# Minibinder variants against a Nostocales HK97 gp10 family phage protein

Target, an HK97 gp10 family phage protein from Nostocales: MGKINIDLSKLNSVINKAFDVAVEAQAEAFQNAIVSDIWEWPRETLRQNSDVVSSPRDIYDTGELYDSLVISRTTNAAEYTWEADYAAIVHDGATTKSCTELPARPWTKVGLEECNASVIMQQQLNKYL

Starting binder: QFRLIIPFDYLLYQAQLKIIREAAVEQFEEGKASKEDVYEVADVLEEKERELSKQEPLTDEAKRQLEEARAKLAEVARELREAAEAQ

Computed backbone of the complex, before any changes:
């Protein structure tokens, strides 16, 4: 910046801290959405009045989806990847080969409603800049 | 697998540009920096904008964010030049 005195090392430190705080807060919100009971169906449901039928539980299940989260940071973004093979089907739903509809259970949409990482980042930057 | 990308590009540039603009204008108005010093800062911002213009974003969202960052860089560079020219 020529002869203009700008403390870029402090700015970079504040930016990195704000980014870390925002990334982790958003990850927590996504993971809280996975363990939430909003995806639960009754464990026992009477259907056609003849049998008790177990409903799908929550999307946490064994914890495989939850444990599959990998966060990768690029220069200007955070990438959240759930590596479980079935993650996209859980999130977006699907129609099976038997033509059964599997509902979408978009935990990232819930996490974005509960936490907005961009807002947190801005709040952190404003606090120190 | 399922993947979600949350971009921070605009906010990162906005914070950096706020600090740069404020420091350049303040030091110019206080007489600590010359008109030419402010032009040099504007030149650096314009160079950064050109670096971004060479990227080929892979998604429509990445393209939109890149364009917003480029626009902000150009805007602040223009504002700095105008502030220095106003005397």
């Amino acid at each position: 910046m020529g002869k203009i005195n700008i403390d870029l090392s402090k700015l970079n430190s504040v930016i990195n801290k704000a980014f870390d705080v925002a990334v982790e807060a958003q990850a927590e919100a996504f993971q809280n959405a996975i363990v939430s009971d909003i995806w639960e169906w009754p464990r026992e449901t009477l259907r056609q009045n003849s049998d008790v039928v177990s409903s799908p539980r929550d999307i946490y299940d064994t914890g495989e989806l939850y444990d599959s989260l990998v966060i990768s940071r690029t220069t200007n973004a955070a990438e959240y990847t759930w590596e479980a093979d079935y993650a996209a089907i859980v999130h977006d739903g699907a129609t099976t080969k038997s033509c059964t509809e599997l509902p979408a259970r978009p935990w990232t949409k819930v996490g974005l409603e509960e936490c907005n990482a961009s807002v947190i980042m801005q709040q952190q930057l404003n606090k120190y800049l | 697998q399922f993947r979600l990308i949350i971009p921070f590009d605009y906010l990162l540039y906005q914070a950096q540009l706020k600090i740069i603009r404020e420091a350049a204008v303040e030091q110019f108005e206080e007489g600590k920096a010359s008109k030419e010093d402010v032009y040099e800062v504007a030149d650096v911002l314009e160079e950064k904008e050109r670096e971004l213009s060479k990227q080929e974003p892979l998604t429509d969202e990445a393209k939109r964010q890149l364009e917003e960052a480029r626009a902000k860089l150009a805007e602040v560079a223009r504002e700095l030049r105008e502030a220095a020219e106003a005397q």

All structures and binding changes described here were predicted by computation, not observed in experiments.

Step 1. F2Q/D9Q/L11K/I20F altered the starting binder's strand and first helix. F2 had lain among target W82, A87, A88, H91, W107 and T108, while D9 hydrogen-bonded to target N76. Binder L11 had touched target S118 and M121, and I20 target M1 and I6. Introducing these replacements increased predicted affinity, and the variant became the current lead. Q2 kept the aromatic neighbours and F20 rested on target I6, but several contacts disappeared. The contacts did not explain the gain, and no single replacement could be credited.

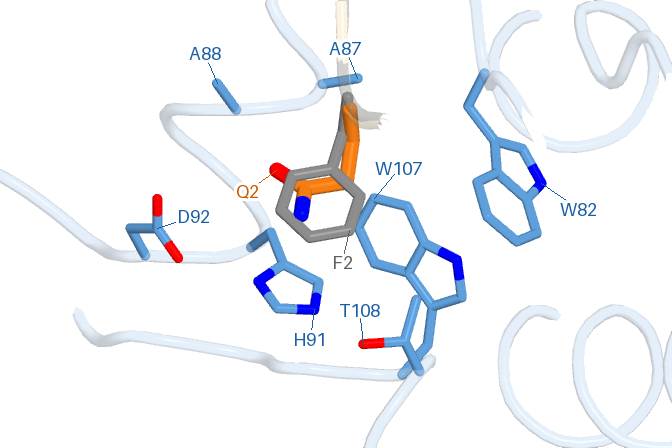
F2Q is shown near target W82, H91 and W107, with the old side chain gray, the new one orange and target residues blue. Dashes in these pictures mark polar contacts in a single prediction; only those that persist from model to model count as bonds in the text.

Step 2. L4V/F8E/K11T/A23R changed strand residue L4, which touched target F30, T108 and L112, and loop residue F8, nestled among target F19, A22, V23, A77, A117 and M121. In the first helix, K11 met target S118 and A23 grazed target I4, N5 and I6. Following these replacements, the binder was expected to bind less tightly than the current lead. No reliable binding arrangement emerged. Placing a charge in the hydrophobic pocket around F8 was one plausible cause.

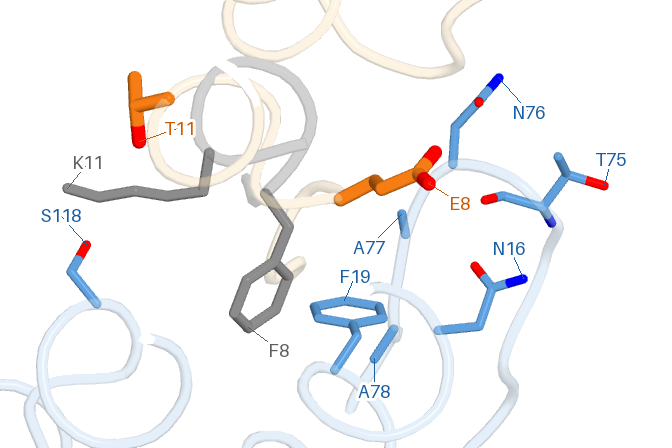
F8E and K11T are shown with target F19, N76, A77 and S118.

Step 3. Q9N shortened the residue at the start of the first helix, where Q9 lay against target N76 and shared a backbone hydrogen bond with it. The variant was predicted to be a looser binder than the current lead. Its position on the target was uncertain, so contacts offered no explanation, though the shorter amide may have covered N76 less well.

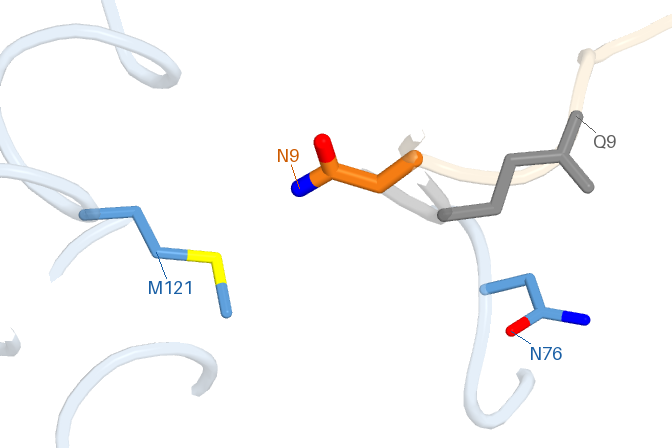
Q9N is laid onto the earlier design's pose beside target N76 and M121.

Step 4. F8W enlarged the loop residue that filled the pocket lined by target F19, V23 and M121. The modelled effect on binding was a large impairment relative to the current lead. The variant could not be placed with confidence. The indole was probably too bulky for a space that accommodated a phenyl ring.

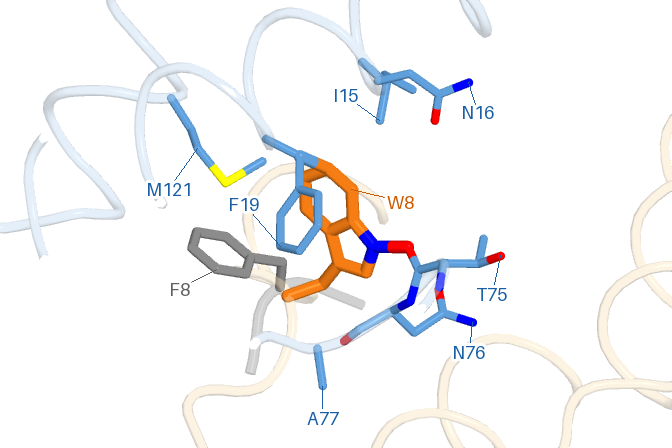
F8W is shown among target I15, F19, A77 and M121.

Step 5. Q27M replaced a first-helix glutamine that touched target I4 and hydrogen-bonded to the backbone of target N5. Introducing it sharply decreased predicted affinity compared with the current lead, and no dependable complex was obtained. Methionine has similar reach but lacks the amide, which suggested that the hydrogen bond helped secure the target's N-terminal segment.

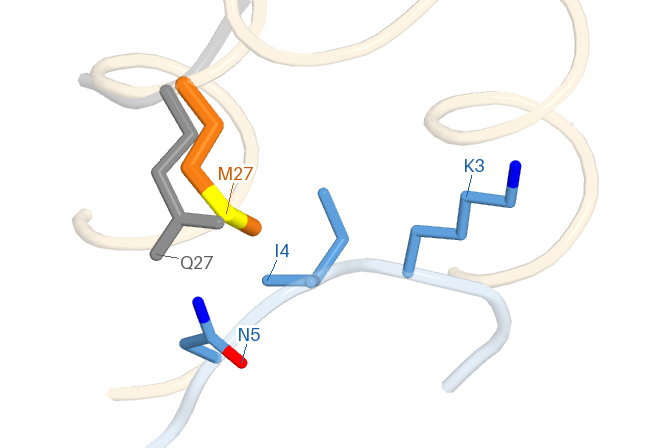
Q27M is overlaid on the earlier design's pose with target K3, I4 and N5.

Step 6. L4I/F8Y/L12W/Q27T involved binder L4 beside target F30, F8 in its pocket, first-helix L12 against target I15 and M121, and Q27 at target N5. Following these replacements, the binder was expected to bind far less tightly than the current lead. Its placement was unresolved. The extra hydroxyl at position 8 and the missing amide at 27 echoed steps 4 and 5, although any of the replacements could have contributed.

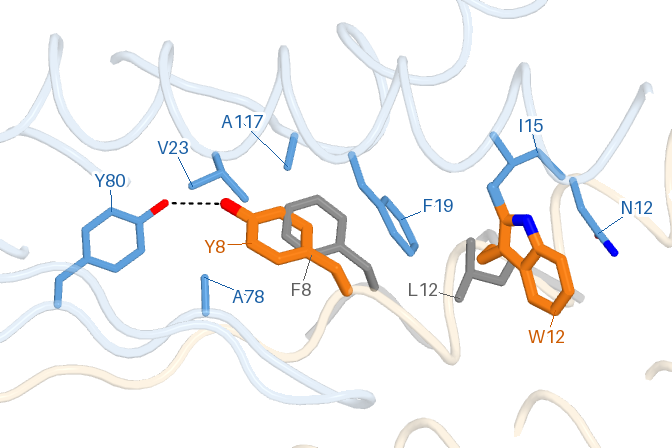
F8Y and L12W are shown with target I15, F19, V23 and Y80.

Step 7. L12R put a long, charged side chain in place of the first-helix leucine that touched target I15 and M121. The variant was computed to be a much tighter binder and became the current lead. R12 lay along target I15, F19 and T75, and hydrogen-bonded to target N16 and the T75 backbone. Arginine probably suited this mixed surface because its stem covered nonpolar groups while its tip reached polar partners.

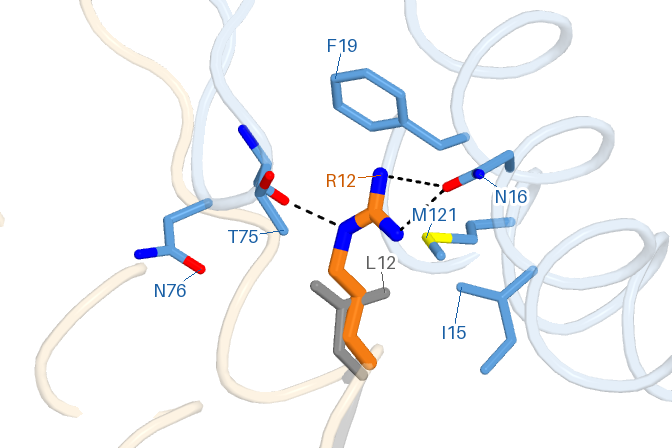
L12R is shown with target I15, N16, F19 and T75.

Step 8. Q1L/I6V/Q27Y/E61N changed the binder's terminal Q1, next to target T81 and E83, and its strand residue I6, against target Q26, F30 and Y80. Q27 had bonded to target N5, and third-helix E61 had only brushed target S118. The predicted result was a severe impairment against the current lead. No trustworthy arrangement was found. Loss of the Q27 amide and reduced packing from valine were possible causes that could not be separated.

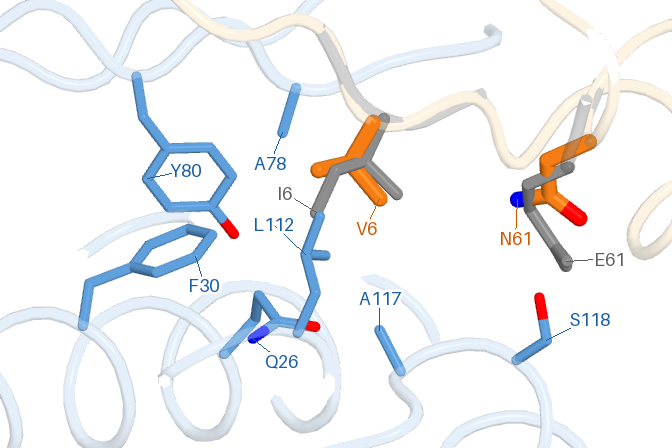
I6V and E61N are shown with target Q26, F30, Y80 and S118.

Step 9. Q2H/I6V/A15R/Q16K affected strand residues Q2, beside target W82, A87, H91 and W107, and I6, beside target Q26, F30 and Y80. In the first helix, A15 faced target I15 and L125, while Q16 made only glancing contact. Introducing the set greatly decreased predicted affinity relative to the current lead and left the binding geometry uncertain. Arginine may have fitted poorly in the hydrophobic space around A15, but it was not tried alone.

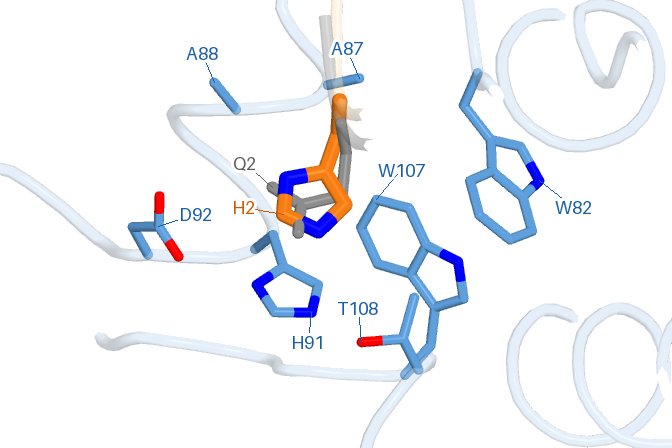
Q2H is shown near target W82, A87, H91 and W107.

Step 10. A23Q lengthened a first-helix alanine that rested on target I6. Following A23Q, the binder was expected to bind less tightly than the current lead. Q23 kept that contact and added a hydrogen bond to the backbone of target D7, while binder I19 lost touch with target L129. The larger side chain may have disturbed nearby packing by more than the new bond repaid.

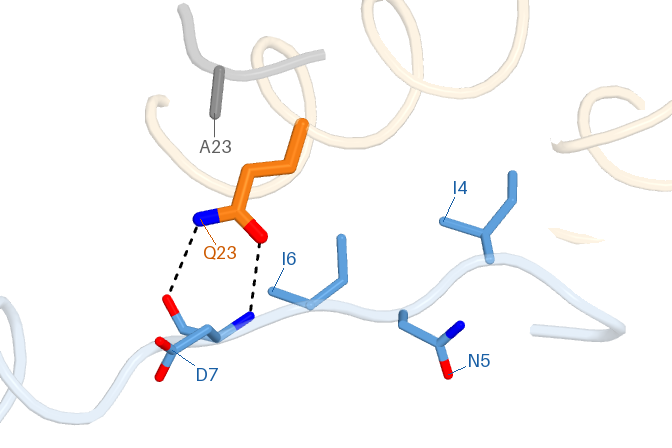
A23Q is shown alongside target I4, N5, I6 and D7.

Step 11. K11D/I19V/A23I/L45Y reversed the charge of K11, which now touched target M121 and L125 and hydrogen-bonded to target Q122. Binder I19 had met target L11 and L129, A23 had met target I6, and second-helix L45 had no lasting contact. The prediction was a looser binder than the current lead. D11 and Y45 made no steady contact, V19 touched target L11, V14 and I15, and I23 moved onto target L11. The binder shifted, and Q2 lost its backbone bond to target W82, suggesting that helix changes could unsettle the strand.

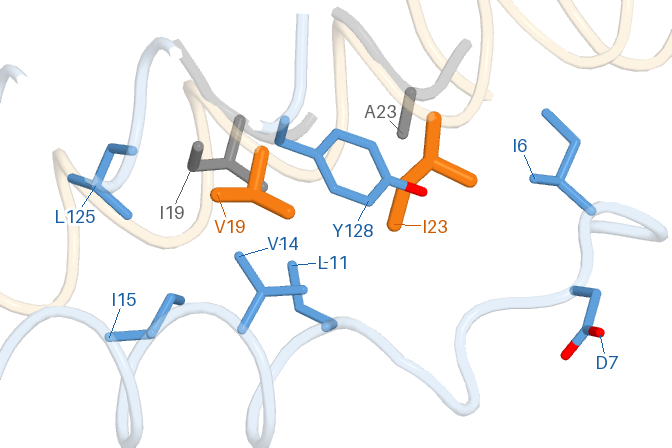
I19V and A23I are shown near target I6, L11, V14 and I15, with the old binder laid onto the new pose.

Step 12. Q9L made the start of the first helix hydrophobic, where glutamine had rested against target N76. The modelled effect was a large improvement in binding, and the variant became the current lead. L9 kept both the packing and the backbone bond with N76, and binder E40 gained a hydrogen bond to the backbone of target G2. Together with Q9N, this suggested that nonpolar surface served better here than a side-chain amide.

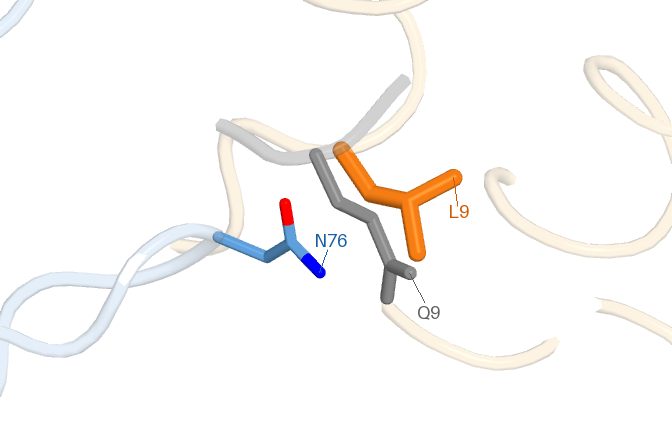
Q9L is shown beside target N76.

Step 13. Q1N shortened the binder's first residue, which touched target T81 and E83. Introducing it left predicted affinity about unchanged, and the current lead was retained. N1 touched only T81, so the E83 contact probably contributed little.

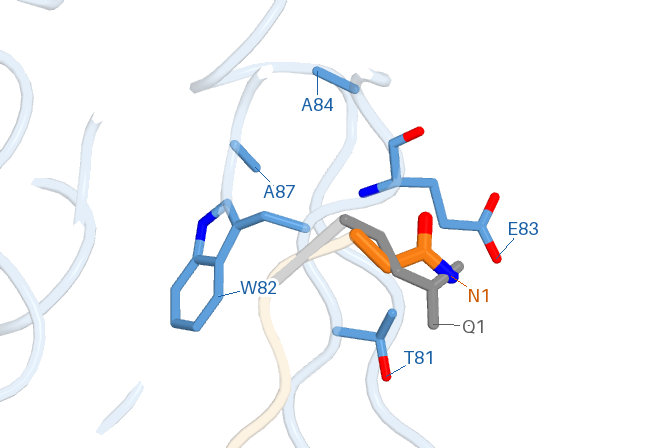
Q1N is shown with target T81, W82, E83 and A84.

Step 14. A15L enlarged the first-helix alanine facing target I15 and L125. Following A15L, the binder was expected to bind far less tightly than the current lead. L15 additionally reached target L11, V14, Y128 and L129, but binder L9 lost its backbone bond to target N76. Leucine probably acted as a wedge, gaining local contacts while unseating the start of the helix.

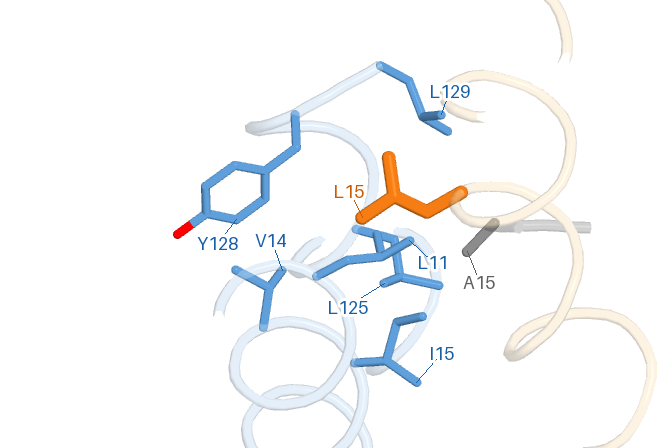
A15L is shown among target L11, V14, I15, L125, Y128 and L129.

Step 15. D37Y replaced a second-helix aspartate that touched target K3 and I4 and hydrogen-bonded to the K3 backbone. The variant was computed to be a much looser binder than the current lead. Y37 retained only the I4 contact, while binder E40 lost its bond to target G2 and F20 parted from target M1. The small carboxylate probably helped pin the target's N-terminus in a way tyrosine could not.

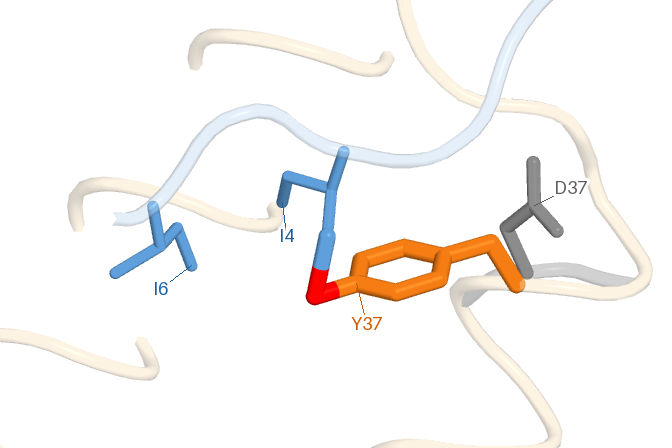
D37Y is shown near target I4 and I6, with the old binder laid onto the new pose.

Step 16. I19F placed an aromatic ring in the first helix, where isoleucine touched target L11. The predicted effect on binding was an impairment relative to the current lead. The ring kept that contact and also reached target I6 and L129, while binder E40 stopped packing against target G2. Crowding was possible, but the contacts did not clearly explain the result.

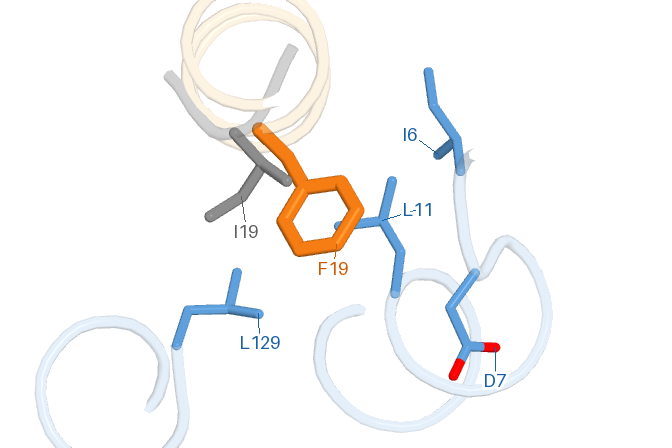
I19F is shown with target I6, D7, L11 and L129.

The best design overall was the variant from step 12. It differed from the start by F2Q/D9L/L11K/L12R/I20F and was predicted to bind far better, with a confidently modelled interface.

Final binder: QQRLIIPFLYKRYQAQLKIFREAAVEQFEEGKASKEDVYEVADVLEEKERELSKQEPLTDEAKRQLEEARAKLAEVARELREAAEAQ

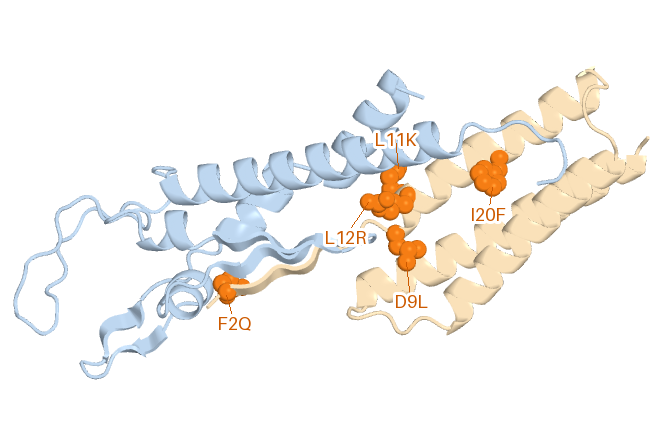
The whole final complex is shown with the target pale blue, the binder pale orange and side chains that differ from the start as orange spheres.

The predictions favoured a binder whose strand and following loop paired, backbone to backbone, with target W82, Y80, A78 and N76. Binder L4 and I6 supplied aliphatic packing around target F30, although neither was varied alone, and phenylalanine suited the pocket at position 8. The clearest single gains came from leucine at position 9 and from arginine at 12, which combined packing with hydrogen bonds. At the target's N-terminus, the predictions favoured binder side chains that could bond to the backbone, particularly Q27 and D37, with F20 and V41 packing nearby. Binder position 1 tolerated a shorter amide.

The predictions also favoured keeping alanine at binder positions 15 and 23 and isoleucine at 19, where larger residues added contacts yet fared worse. The other changes to avoid were a larger ring at position 8, asparagine at 9, and loss of the amide at 27 or the carboxylate at 37.